# Substitutions in a minibinder against a DUF3240 protein

A tryptophan presents its broad indole ring from a β-strand of the target, a DUF3240 domain-containing protein from Gammaproteobacteria. The site runs from there across the sheet to an edge strand and the loop beyond it.

Target sequence: MNPDLQQLTLVFPDELEGPVLDALGAIAPEQPYTLLHATGHGRDFAAASSRERVRGQVGRRVLWLVAPVGELTTLIGALRERIHSRDLVWWRAPVAAFGDFS

Starting minibinder, 94 residues: SKILEIIIYTKKDGEPNPPPSEPPIPEKNIKKLLKISEEKLKKNGVKGKVSIVEREFKGKKRDALRLELEVDSFDENVKEALSGIFQAALALQS

The two are predicted to dock like this:
């Protein structure tokens, strides 16, 4: 059976990189992921309830990965238990299940 | 307004690769990713600019894709655009 694949994206402050990567390594040590650098300008671009202080620019990280839905559900649950921050925004998105053969 | 800037590095043959946590796209694919990224922003009504810039990584210069998005919140349009761009980047890593 082929599991349904989804993309998980996390956006979080630089300070959370260590905790996030430590949690990911503990939960899914062989899970490939991409970690990108980002910079946020202005008041707050995270979830509406975020209270990040504005000082002009805030360093951010964007982490994304693709995994089966069941594994993502487990991973998200475990991340929430280890990381208690309203400044971490995440979402899931469907991934096309077939490849392009052109 | 709020600006989210994201940098996606390229991989360059014969030079040290970025850490695995920042796997780049091959340099040959950066223009294709730029075009796809512009299409994803336009399709989703997300205001922003996509450009190829030169960035320094571990003392070496290399091209990178720069996304500058006007993001007031992570609404469905922004999420769809970013997810599509990152899926394209994943498809272009090999």
């Amino acid at each position: 059976m082929n599991p349904d694949l989804q993309q998980l994206t996390l956006v979080f402050p630089d300070e959370l990189e260590g905790p996030v990567l430590d949690a990911l390594g503990a939960i899914a040590p062989e899970q490939p992921y991409t970690l990108l650098h980002a910079t946020g300008h202005g008041r707050d671009f995270a979830a509406a309830s975020s209270r990040e202080r504005v000082r002009g620019q805030v360093g951010r990280r964007v982490l994304w990965l693709v995994a089966p839905v069941g594994e993502l559900t487990t991973l998200i649950g475990a991340l929430r238990e280890r990381i208690h921050s309203r400044d971490l925004v995440w979402w899931r998105a469907p991934v096309a299940a077939f490849g392009d053969f052109s | 307004s709020k600006i989210l800037e994201i940098i996606i590095y390229t991989k360059k043959d014969g030079e040290p690769n970025p850490p695995p946590s920042e796997p780049p796209i091959p340099e040959k694919n950066i223009k294709k990713l730029l075009k796809i990224s512009e299409e994803k922003l336009k399709k989703n009504g997300v205001k922003g600019k996509v450009s190829i810039v030169e960035r320094e990584f571990k003392g070496k210069k290399r091209d990178a894709l720069r996304l500058e998005l006007e993001v007031d919140s992570f609404d469905e349009n922004v999420k769809e655009a970013l997810s599509g761009i990152f899926q394209a980047a994943l498809a272009l890593q090999s």

All structures and binding effects described here were computed, and none was measured.

In the starting model, the binder's first strand paired with the target's edge strand through backbone hydrogen bonds to His37, Thr39 and His41. Its second helix lay across the sheet, meeting that tryptophan, Trp91, as well as target Trp64. Each trial made a substitution in the current lead, the best design up to that point.

## Trial 1: Leu90Val

Leu90Val, in the binder's second helix, was predicted to be deleterious and was not kept. Valine still rested against target Trp64, as leucine had, but binder Ile6 lost touch with target Val62. The shorter, β-branched side chain may have filled the space less well or suited the helix less.

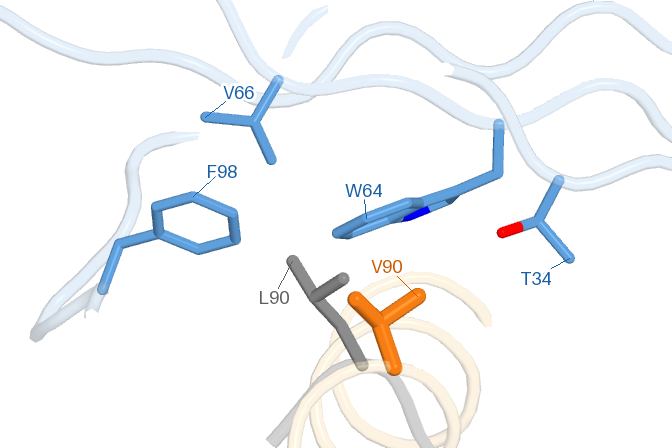
Leu90Val, with the old side chain in gray, the new one in orange, and target residues including Trp64 and Val66 in blue. These views use one predicted model apiece and draw its polar contacts as dashes; the discussion ignores those that don't recur across predictions.

## Trial 2: Lys2Ser

Predicted affinity rose with Lys2Ser, and this variant became the current lead. Near the start of the binder's first strand, lysine had lain against target Asp44 and Phe45. Serine kept those contacts and added hydrogen bonds to the backbone of target His41, Arg43 and Asp44. Its hydroxyl sits close to the main chain, which probably let it reach into the loop where a long lysine could not.

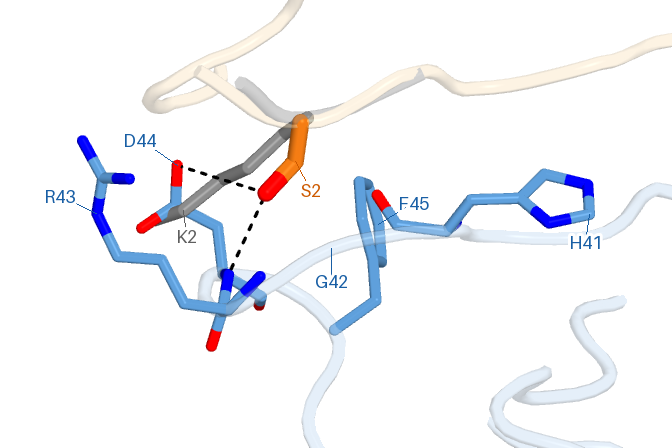
Lys2Ser beside the target segment from His41 to Phe45.

## Trial 3: Glu5Arg

The modelled interface deteriorated with Glu5Arg, so glutamate stayed. Either residue joined the binder's first strand to target Thr39 through the backbone. The charge was reversed, but the unchanged contacts offered no explanation for the loss.

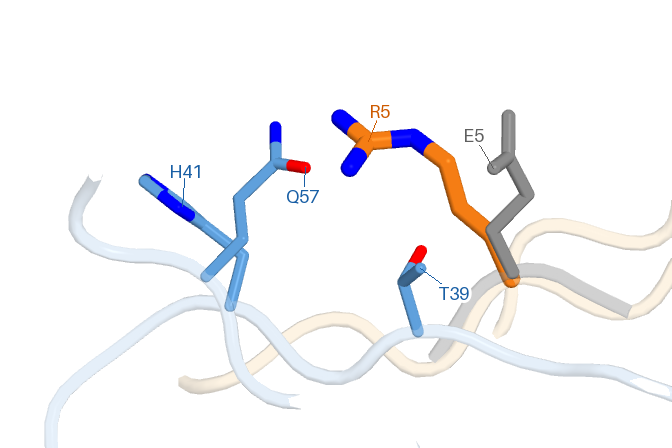
Glu5Arg with target Thr39, His41 and Gln57.

## Trial 4: Asp72Ser

Asp72Ser, in a binder loop, was predicted to be beneficial and joined Lys2Ser in the current lead. Aspartate had made no consistent contact with the target, and serine only grazed target Asp44. So faint a contact seems unlikely to account for the gain, which more plausibly came from removing a negative charge near the target's carboxylate.

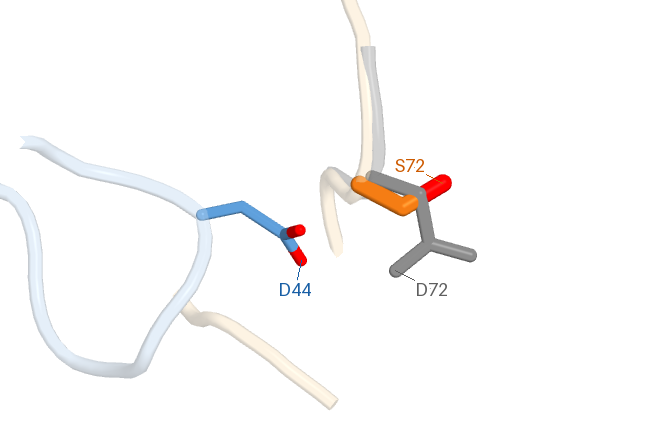
Asp72Ser near target Asp44.

## Trial 5: Val71Met

With Val71Met the modelled interface improved, and the substitution was carried forward. From the binder's third strand, valine had scarcely reached target Asp44 and Phe45, whereas methionine settled against Phe45. Its longer, flexible side chain presumably closed a gap, and its polarizable sulfur is a good partner for an aromatic ring.

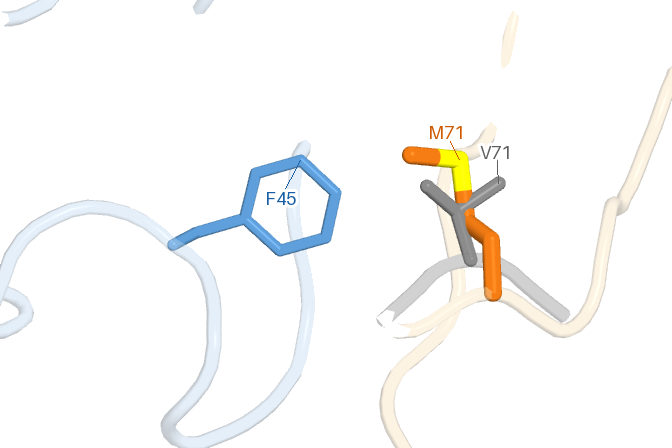
Val71Met and target Phe45.

## Trial 6: Lys79Trp

Lys79Trp was predicted to be strongly deleterious, leaving the current lead unchanged. The lysine, in the binder's second helix, had lain against target Trp91. With tryptophan there, the binder could not be placed reliably on the target. A bulky indole may have crowded the site, but without a dependable pose that remains a guess.

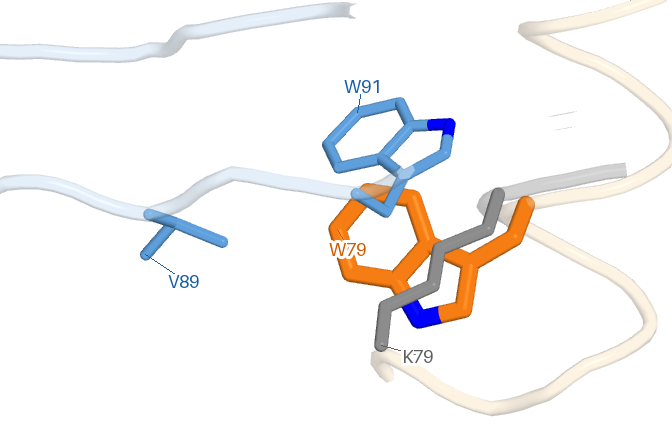
Lys79Trp, with the variant superimposed on the earlier design's pose, beside target Val89 and Trp91.

## Trial 7: Ser2Lys

Ser2Lys restored the starting residue, and predicted affinity fell sharply, so serine was retained. In the current lead, serine touched target Gly42 and hydrogen-bonded to the Asp44 side chain and the backbone of Arg43 and Asp44. Lysine stayed against Asp44 and Phe45 but traded those interactions for a salt bridge to Asp44, while binder Ile6 lost target Ala38. Complementary charge was apparently a poor exchange for close hydrogen bonding.

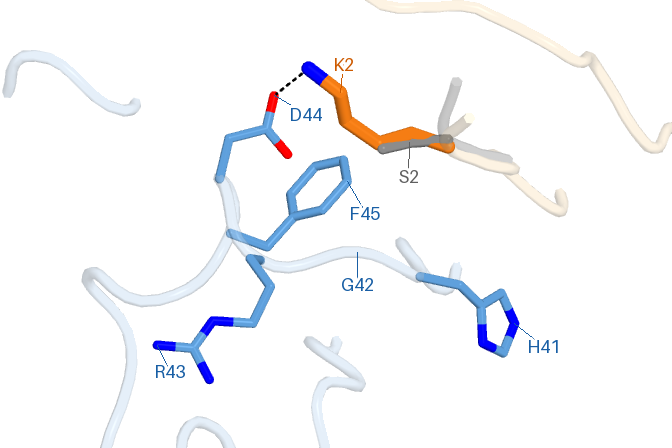
Ser2Lys with the target loop residues Gly42, Arg43, Asp44 and Phe45.

## Trial 8: Lys79Ala

Lys79Ala lowered predicted affinity and was set aside. Alanine still touched target Trp91 and added a hydrogen bond to it through its own backbone. Elsewhere, binder Ser21, Pro23 and Gln87 gained contacts, but binder Ile6 and Phe86 parted from target Val62 and Thr9, respectively. Losing lysine's long side chain may have let the binder settle differently on the sheet.

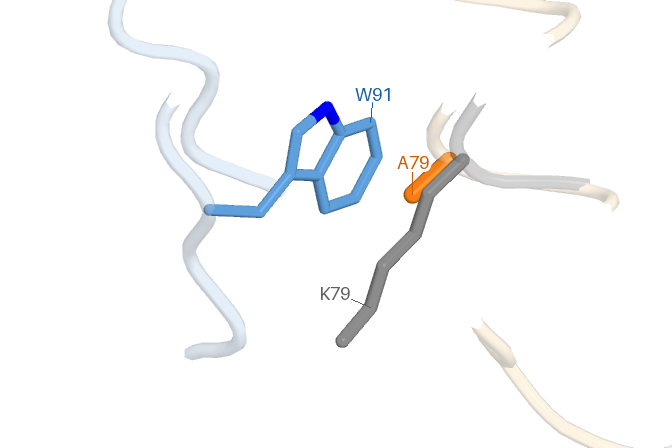
Lys79Ala next to target Trp91.

## Trial 9: Lys79Ile

The modelled interface also deteriorated with Lys79Ile, and lysine remained. Isoleucine preserved the contact with target Trp91, and binder Pro23 and Gln87 picked up target Thr34 and Val95, but binder Ile6 came away from target Ala38. Hydrophobicity alone did not seem to be enough here. Lysine offers a flexible chain and a positive charge, either of which can favor an indole neighbor.

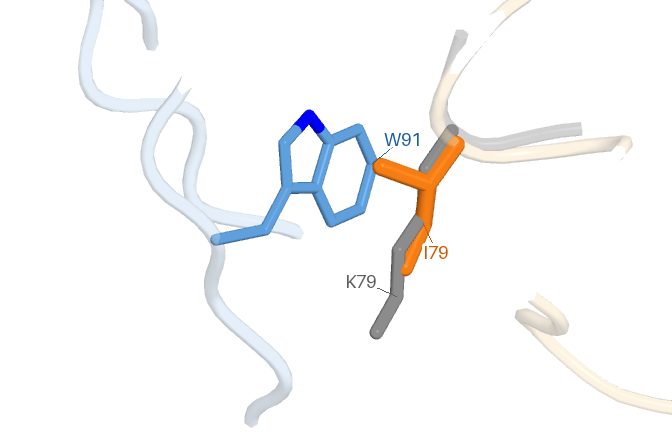
Lys79Ile alongside target Trp91.

## Trial 10: Ser83Ala

Ser83Ala, in the second helix, was predicted to be neutral and was not adopted. Serine's hydrogen bond to target Trp91 disappeared, leaving alanine in glancing contact with target Gln7, Trp91 and Ala93, while binder Pro23 gained target Thr34. Either that bond contributed little, or the added packing and alanine's preference for helices offset its loss.

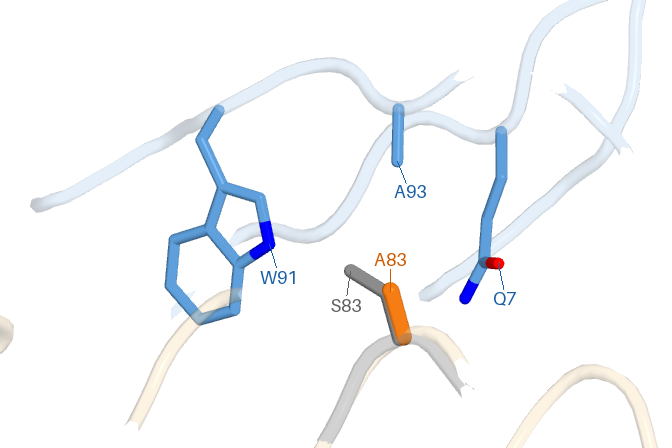
Ser83Ala among target Gln7, Trp91 and Ala93.

## Trial 11: Phe74Glu

Predicted affinity fell steeply with Phe74Glu, which was discarded. Phenylalanine had reached from a binder loop onto target Val11, Val89 and Trp91, whereas glutamate found no lasting partner. The likely reason is that a carboxylate is costly to strip of water and gains little from such a nonpolar patch.

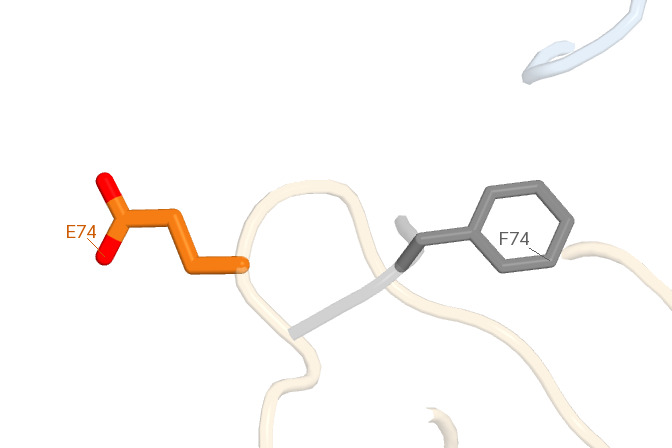
Phe74Glu, with the old binder superimposed on the new pose and no target residue near enough to be drawn.

## Trial 12: Lys79Val

Lys79Val was predicted to be deleterious, and the current lead stood. Valine kept lysine's contact with target Trp91, and binder Pro23 gained target Thr34. On the binder's first strand, however, Ile3 no longer packed against target His41, nor Ile6 against target Ala38 and Val62. A short, branched residue in the helix may thus have altered how the whole binder was seated.

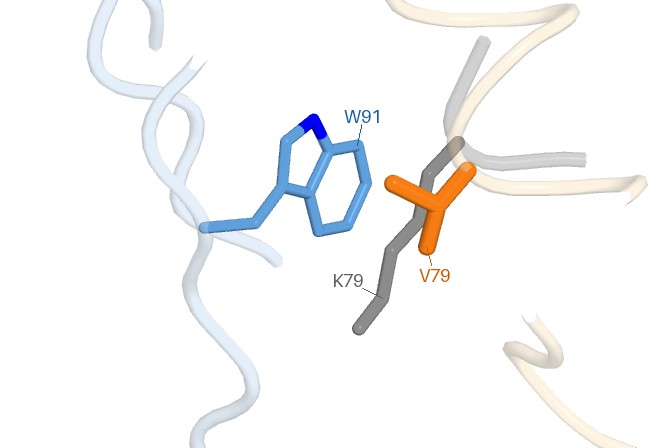
Lys79Val with target Trp91.

## Trial 13: Lys79Gly

With Lys79Gly the modelled interface deteriorated severely, and the variant was dropped. Packing against target Trp91 gave way to a hydrogen bond from the glycine backbone. Although binder Ser21, Pro23 and Gln87 gained contacts, Ile6 lost target Ala38 and Val62, and Ile7 lost its backbone pairing with target His37. Glycine leaves nothing to cover the indole and tends to destabilize helices, which could explain why it fared worse than alanine.

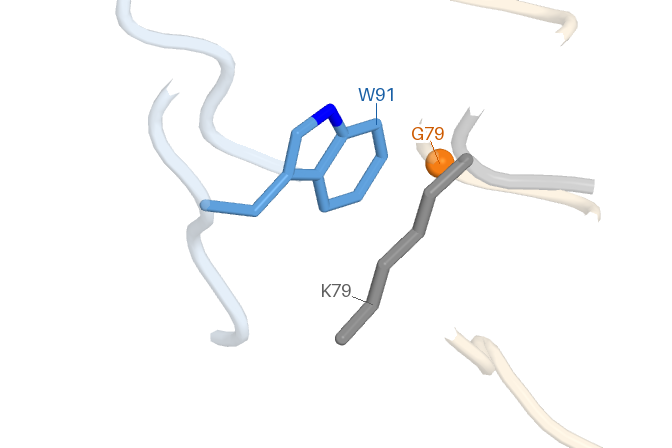
Lys79Gly and target Trp91.

## Trial 14: Ser2Glu

A large fall in predicted affinity followed Ser2Glu, so serine stayed. Glutamate kept a hydrogen bond to the backbone of target Asp44 but lost serine's bonds to that residue's side chain and to the Arg43 backbone. Neither it nor binder Met71 remained packed against target Phe45, and binder Ile6 lost target Ala38, though Ser21 gained target Leu35. The new carboxylate lay close to that of Asp44, so repulsion probably compounded the poor fit of a long side chain.

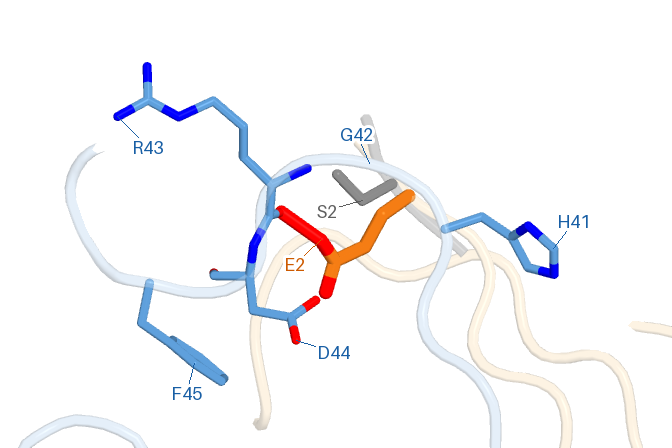
Ser2Glu beside target His41 through Phe45.

## Trial 15: Ile8Lys

Ile8Lys, in the first strand, was predicted to be highly deleterious and was rejected. Isoleucine had nestled against target Leu36, while lysine merely brushed Leu36 and Thr34. The cost probably came from exchanging a strand-favoring hydrophobic residue for a charge beside a nonpolar surface, and a new contact between binder Gln87 and target Val95 did not make up for it.

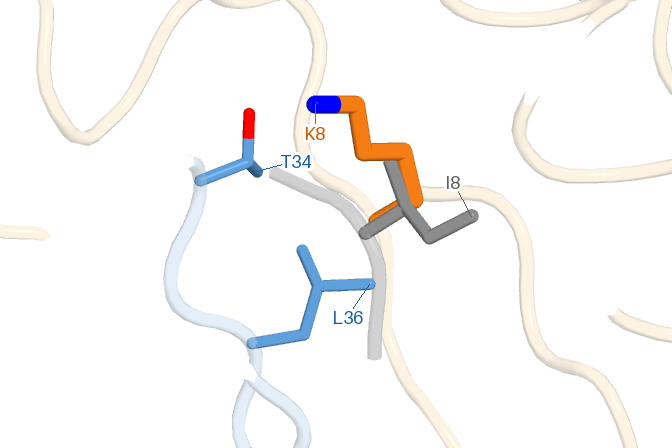
Ile8Lys with target Thr34 and Leu36.

## Trial 16: Glu22Leu

Glu22Leu reduced predicted affinity and was not carried forward. In a binder loop, glutamate had rested on target Thr34. Leucine only skimmed target Tyr33, Thr34 and Leu35, and binder Pro23 took up the packing against Thr34. The looser contact at position 22 may have mattered, though these small shifts do not fully explain the result.

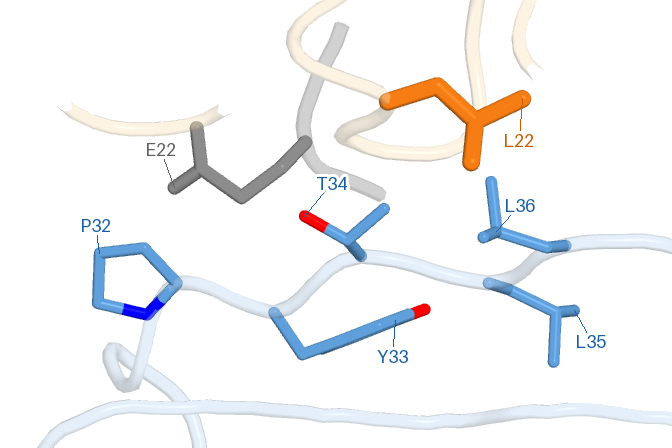
Glu22Leu along the target segment from Pro32 to Leu36.

## Trial 17: Phe86Asn

The modelled interface deteriorated with Phe86Asn, and phenylalanine was kept. From the second helix, its ring had spanned target Thr9, Leu36, Val62 and Trp64, of which asparagine reached only Trp64. The small polar amide presumably left this largely hydrophobic surface poorly covered.

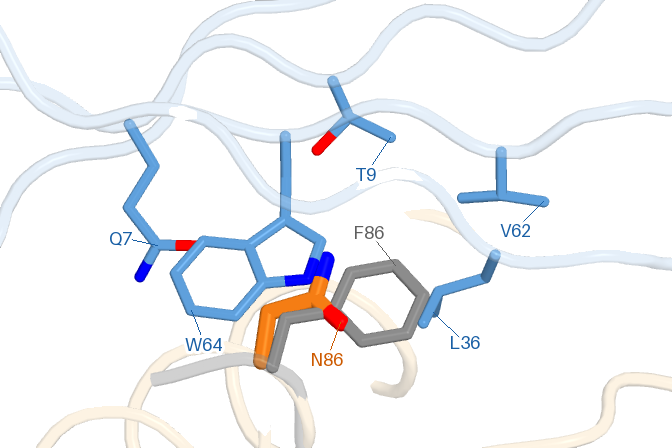
Phe86Asn over target Thr9, Leu36, Val62 and Trp64.

## The final design: Lys2Ser/Val71Met/Asp72Ser

The best design carried Lys2Ser/Val71Met/Asp72Ser. Its predicted affinity was far above that of the start, and its interface was modelled with confidence. All three substitutions lay near the target loop bearing Asp44 and Phe45.

Final sequence: SSILEIIIYTKKDGEPNPPPSEPPIPEKNIKKLLKISEEKLKKNGVKGKVSIVEREFKGKKRDALRLELEMSSFDENVKEALSGIFQAALALQS

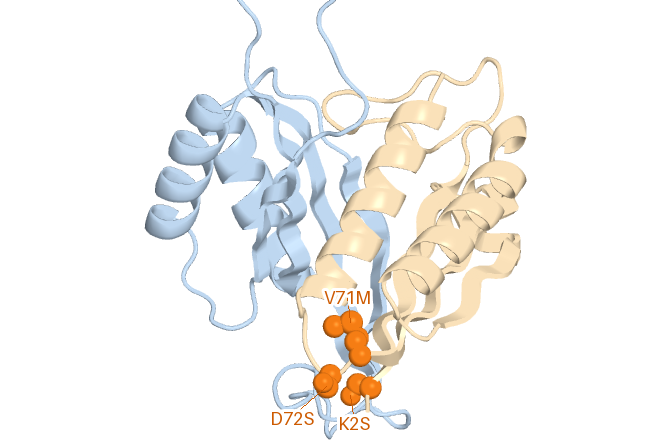
The final complex, with the target in pale blue, the binder in pale orange, and the Lys2Ser/Val71Met/Asp72Ser side chains as orange spheres.

## What this target wants from a binder

The predictions favored a binder strand paired with target His37, Thr39 and His41, backed by hydrophobic side chains covering the sheet. Binder Ile8 belonged against target Leu36, Phe74 on the patch around target Trp91, and Phe86 and Leu90 against target Trp64. At binder position 79, lysine beat every replacement tried, whereas the hydroxyl of Ser83 appeared dispensable.

At the target's Asp44 and Phe45 loop, the models preferred a small hydrogen-bonding serine at binder position 2, a long nonpolar methionine at 71, and an uncharged serine at 72. They disfavored acidic residues near target Asp44, long charged side chains at binder position 2, and charged or polar replacements at 8, 74 and 86. They also favored keeping binder Glu5 and Glu22, for reasons the contacts left unclear.